Student: What surface does this nanobody cover on its target, a cytosolic protein from Tumebacillus?

Target: MELNTHQELMKVREFLKQYAIIVYTGSPLDDIVLMDLELEDLYEDKHLEASEYTKFKLALRRAYSELENGRQR

Starting nanobody: QVQLVESGGGMVQPGGSLRLSCAASGFTFSSYAMSWVRRAPGKGPEWVSYIYGDGSRELYADSVKGRFTISRDNAKNTLYLQMNSLKPEDTALYYCARIVLFDPEEIYWGQGTQVTVSS

Tutor: It covers a helical face where hydrophobic Val33, Leu34 and Leu37 lie among acidic residues, including Asp30, Asp36 and Glu40. Numbering is sequential along each chain, with no antibody scheme. All structures and binding changes here are computed rather than measured.

Student: The first step is Leu101 to Ile in CDR3, where leucine touches target Val33. If built, would this variant beat the parent, our best design so far?

Tutor: Probably not; it is predicted to fall far short. No reliable pose emerges, perhaps because branching nearer the backbone fits poorly.

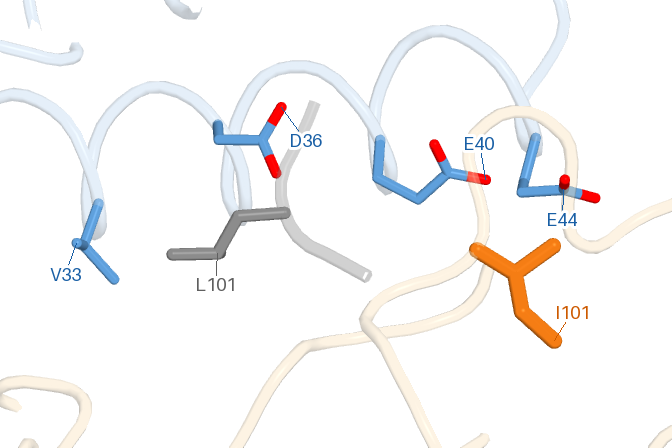
Leu101 to Ile overlaid on the parent's pose, with the old side chain gray, the new one orange, and target Val33, Asp36, Glu40 and Glu44 blue. Each close-up shows one of several predicted models, with close polar atoms joined by dashes; some don't hold up in repeat predictions, and the text doesn't count them.

Student: CDR2's Tyr52 only grazes target Asp30, Val33 and Tyr64. How does Tyr52 to Trp affect affinity?

Tutor: Predicted affinity increases, making this the parent. Trp52 rests against Val33, probably burying more hydrophobic surface. Binder Pro45 gains contact with target Asp41, while binder Arg57 and Leu59 stop packing against Asp30.

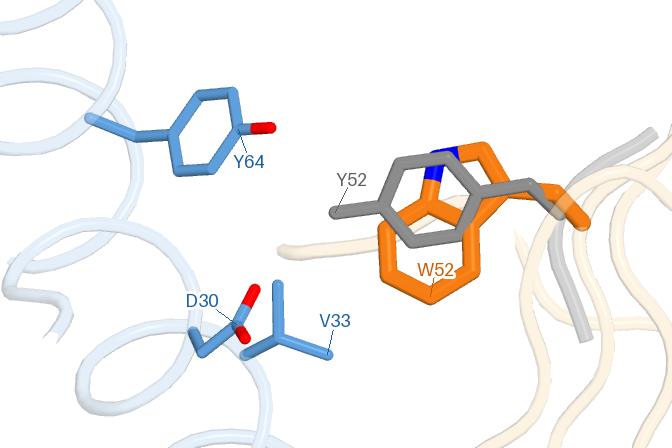
Tyr52 to Trp, with target Asp30, Val33 and Tyr64.

Student: Does Leu101 to Arg, replacing the leucine against target Val33, outperform this parent?

Tutor: No, it is predicted to underperform badly, with no dependable pose. A charged group likely suits that nonpolar contact poorly, despite the acids nearby.

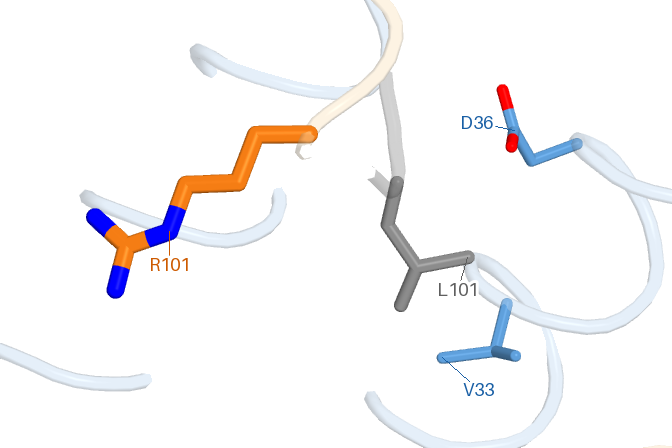
Leu101 to Arg on the parent's pose, with target Val33 and Asp36.

Student: CDR3's Asp103 hardly reaches target Arg61. Does Asp103 to Tyr weaken or strengthen the grip?

Tutor: It greatly weakens the modelled grip and leaves the pose uncertain. So faint a contact doesn't explain that; aspartate may support the loop's shape.

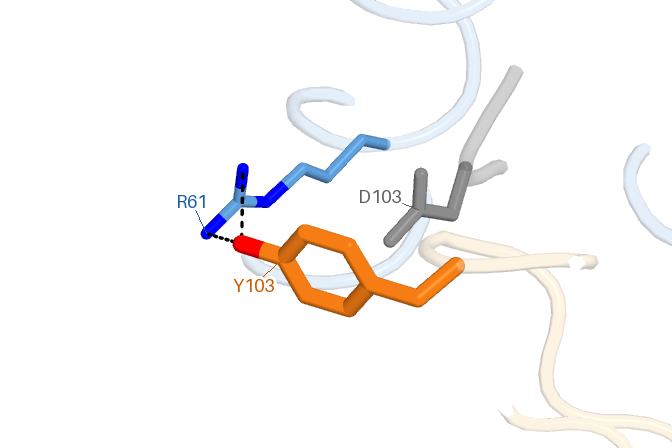
Asp103 to Tyr, with target Arg61.

Student: Trp52 lies against target Val33. How does Trp52 to Phe affect the favourability of binding?

Tutor: Computed favourability drops sharply, and no convincing complex appears. The smaller ring may cover Val33 less well.

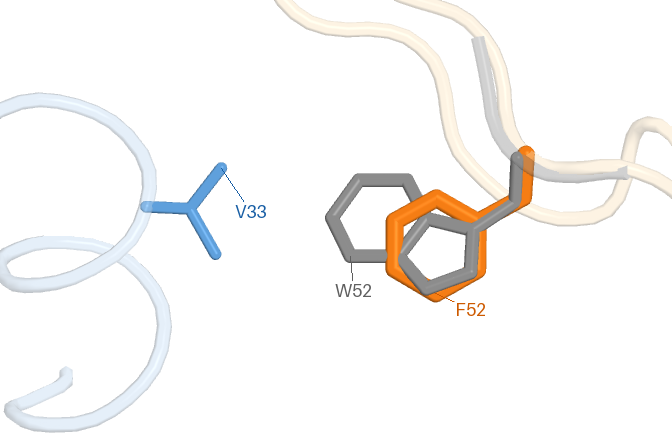
Trp52 to Phe on the parent's pose, with target Val33.

Student: CDR2's Leu59 contacts target Val33 and Leu34. Is Leu59 to Asn worse than the parent?

Tutor: Yes, far worse in the prediction, without a trustworthy pose. A polar amide is probably a poor partner for two hydrophobic side chains.

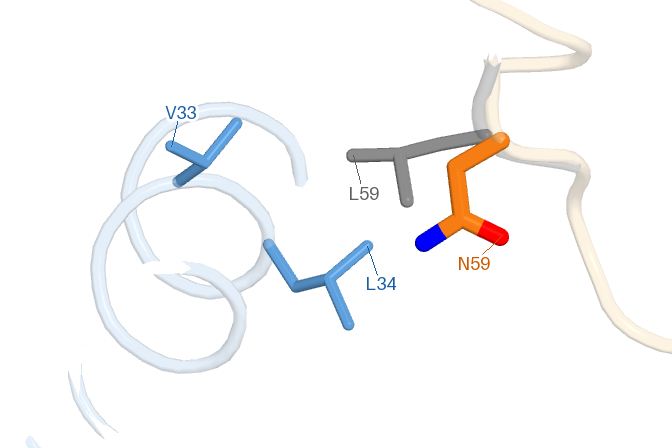
Leu59 to Asn on the parent's pose, with target Val33 and Leu34.

Student: Its neighbour Glu58 makes no lasting target contact. Would Glu58 to Ala beat the parent?

Tutor: Most likely, yes; predicted binding improves, and the mutation is kept. Alanine has no consistent partner either, so contacts don't explain it. Shedding negative charge might help against an acidic face.

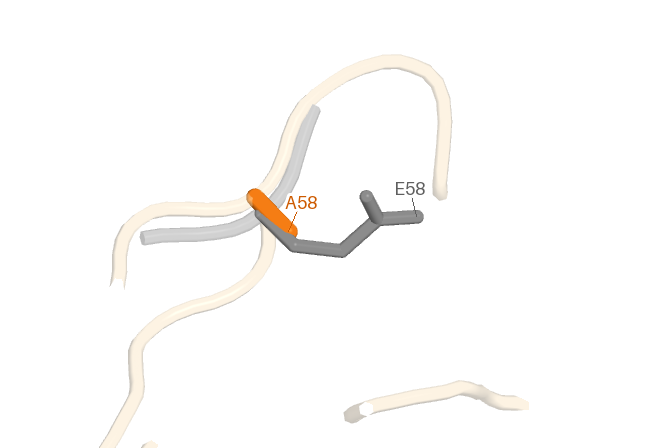
Glu58 to Ala, with no target residue close enough to draw.

Student: Tyr50 in CDR2 meets target Val33 and Leu37. What does Tyr50 to Phe do to affinity?

Tutor: Computed affinity rises, and this becomes the parent. Phe50 keeps both contacts, which suggests that the ring does the work and the hydroxyl is costly to bury.

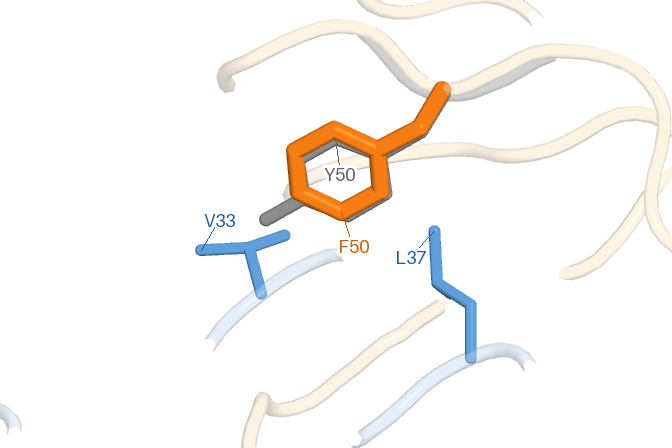
Tyr50 to Phe, with target Val33 and Leu37.

Student: CDR3's Ile107 leans on target Glu40. Does Ile107 to Asn outperform the parent?

Tutor: No, they are predicted to perform alike, so isoleucine stays. Asparagine loses the steady Glu40 contact, while binder Arg57 regains packing against target Asp30. Either the lost contact matters little or the gain offsets it.

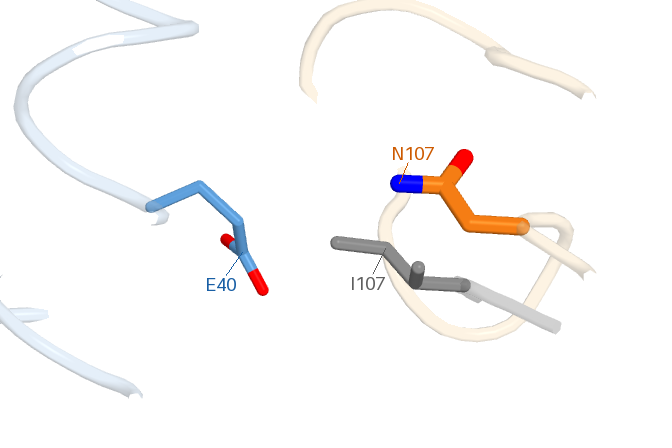
Ile107 to Asn, with target Glu40.

Student: Phe50 to Glu replaces the ring on target Val33 and Leu37. Does the grip tighten or loosen?

Tutor: The predicted grip loosens greatly, with no credible pose. Burying a carboxylate on a hydrophobic patch bordered by acids is probably expensive.

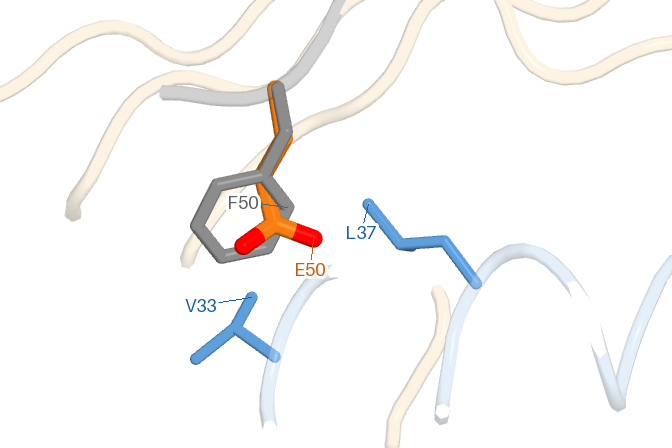
Phe50 to Glu on the parent's pose, with target Val33 and Leu37.

Student: CDR3's Phe102 nestles among target Ile32, Val33, Asp36, Leu60, Arg61 and Tyr64, with backbone hydrogen bonds to Asp36 and Arg61. Does Phe102 to Tyr make binding more or less favourable?

Tutor: Much less, as modelled, and the binder's placement becomes uncertain. This pocket may lack room or a partner for the added hydroxyl.

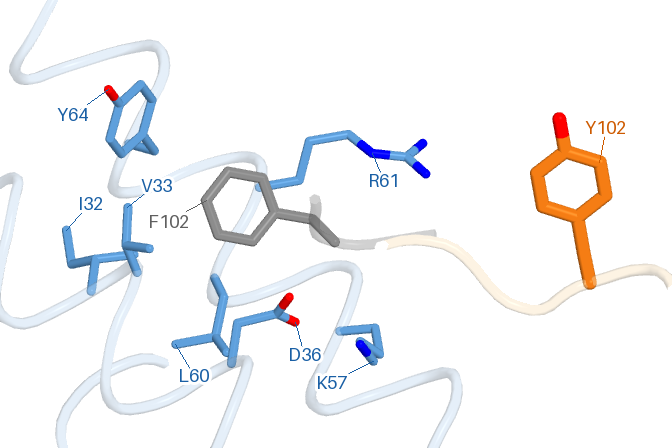
Phe102 to Tyr on the parent's pose, with target residues including Ile32, Asp36, Leu60, Arg61 and Tyr64.

Student: Is Trp52 to Pro, which takes the indole off target Val33, worse than the parent?

Tutor: Yes, expected binding is much worse, and no clear pose emerges. Proline offers far less covering surface and may also distort CDR2.

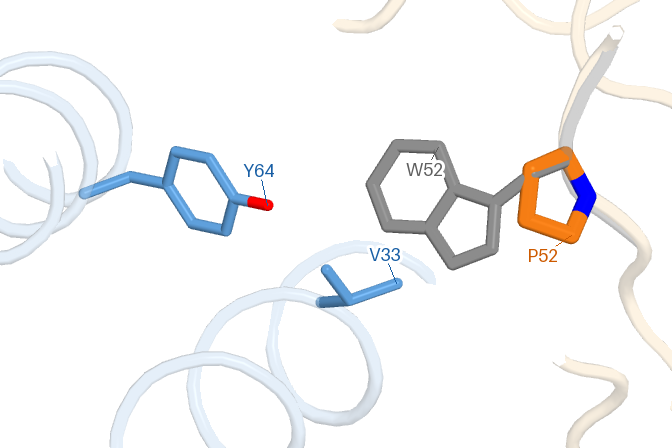
Trp52 to Pro on the parent's pose, with target Val33 and Tyr64.

Student: Suppose Leu101 to Tyr replaces the leucine touching target Val33. Would that beat the parent?

Tutor: Probably not; the prediction puts it far behind, with no reliable placement. The ring may be too bulky for leucine's space.

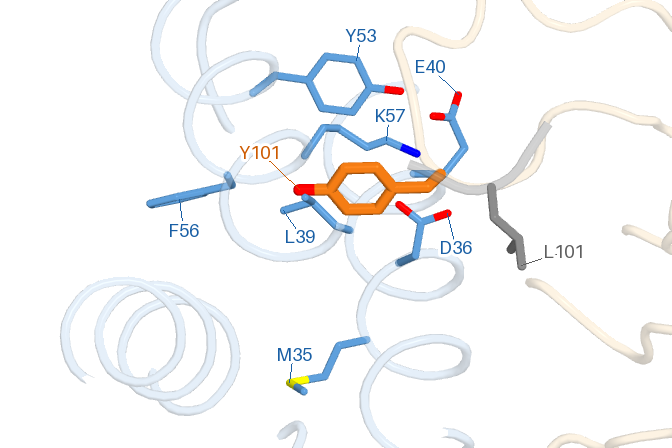
Leu101 to Tyr on the parent's pose, with target residues including Asp36, Leu39, Glu40 and Tyr53.

Student: What happens to affinity with Ile107 to Glu, at the contact with target Glu40?

Tutor: Predicted affinity falls steeply. The new carboxylate sits close to target Glu40 and Glu44. Since neutral asparagine is tolerated, repulsion is a likelier cause than lost packing.

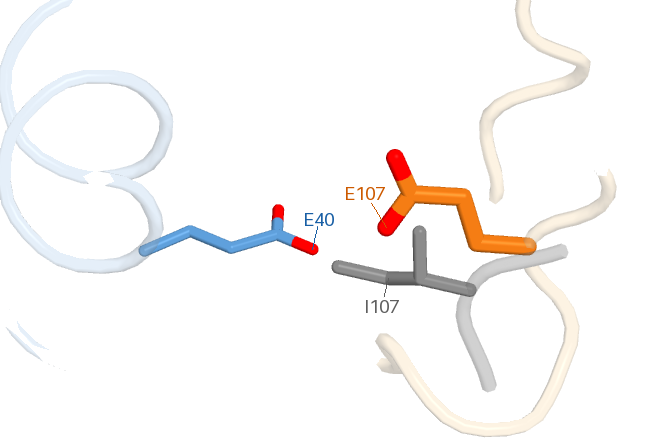
Ile107 to Glu, with target Glu40.

Student: Leu101 to Ala shortens the side chain against target Val33. Does this step outperform the parent?

Tutor: No, it underperforms severely in the prediction, and the pose is unresolved. Alanine probably leaves a gap. Together with isoleucine, arginine and tyrosine, it suggests that leucine's size and shape both matter.

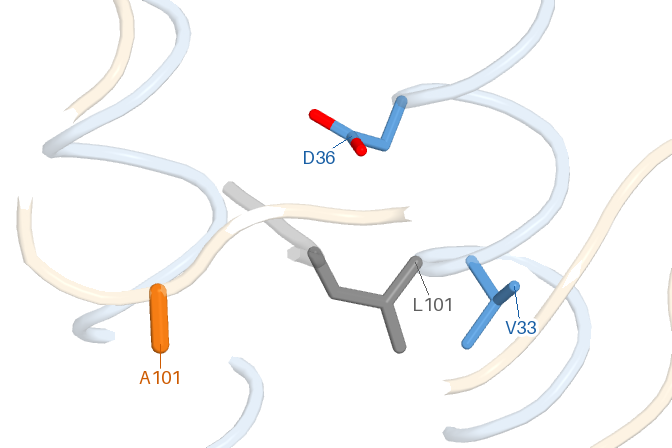
Leu101 to Ala on the parent's pose, with target Val33 and Asp36.

Student: Phe102 fills the pocket lined by target Ile32, Leu60 and Tyr64. Does Phe102 to Gln strengthen or weaken the hold?

Tutor: The computed hold is far weaker, with no dependable arrangement. A flexible, polar side chain presumably cannot replace the ring's broad packing.

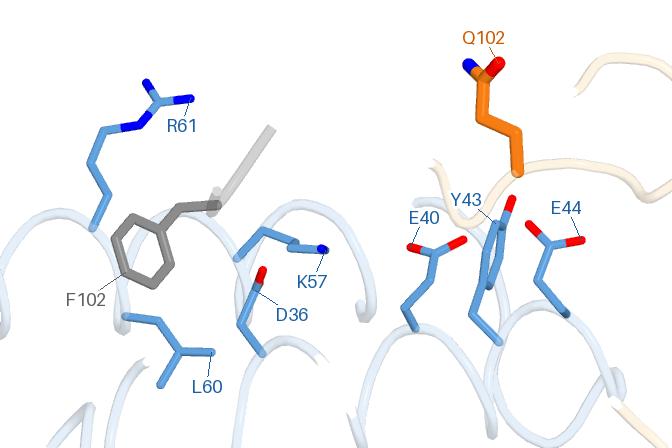
Phe102 to Gln on the parent's pose, with target residues including Asp36, Lys57, Leu60 and Arg61.

Student: With Ala58 and Phe50 now in the parent, how does Trp52 to Phe, at the contact with target Val33, affect favourability?

Tutor: Predicted favourability again drops sharply, without a convincing pose. Those mutations apparently don't remove the need for the larger ring.

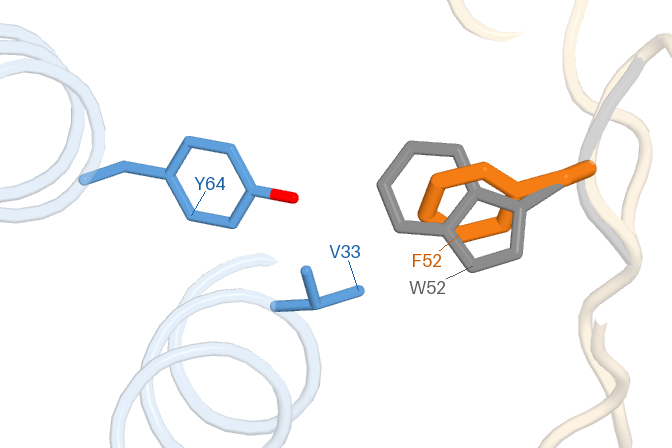
Trp52 to Phe on the parent's pose, with target Val33 and Tyr64.

Student: Which design ranks highest?

Tutor: The one carrying Tyr52 to Trp, Glu58 to Ala and Tyr50 to Phe. It is predicted to bind far better than the start, though confidence in its interface is moderate.

Final nanobody: QVQLVESGGGMVQPGGSLRLSCAASGFTFSSYAMSWVRRAPGKGPEWVSFIWGDGSRALYADSVKGRFTISRDNAKNTLYLQMNSLKPEDTALYYCARIVLFDPEEIYWGQGTQVTVSS

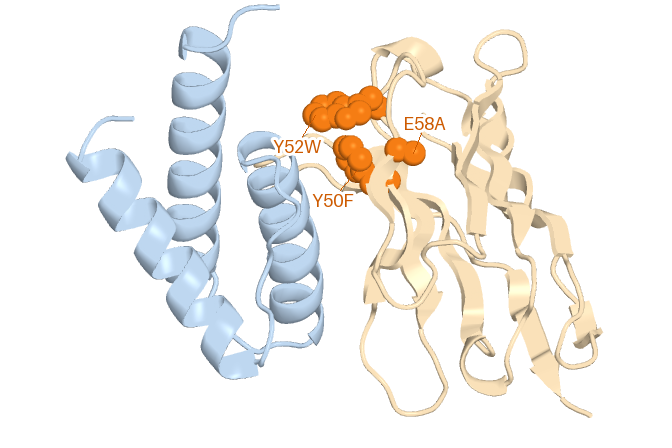
The final complex, with the target pale blue, the binder pale orange and the side chains that differ from the start as orange spheres.

Student: So what does this target want from a binder?

Tutor: The predictions favor well-fitted hydrophobic cover around target Val33, Leu34 and Leu37. On the binder, that means phenylalanine at 50, tryptophan's large ring at 52 and leucines at 59 and 101, with Phe102 filling the adjoining pocket.

The modelled interface also uses framework Trp47, which lies on target Leu34 and Leu37 and hydrogen bonds to Glu38 and Asp41. Binder Arg57 forms a salt bridge with target Asp30, and binder Pro45 and Pro104 add packing, though no step tests these positions.

Elsewhere on the binder, the predictions favor keeping Asp103, choosing alanine over glutamate at 58, and leaving 107 uncharged rather than acidic. They argue against putting polar or charged groups on the hydrophobic patch, shrinking or reshaping the side chains that cover it, and pointing negative charge at target Glu40 and Glu44.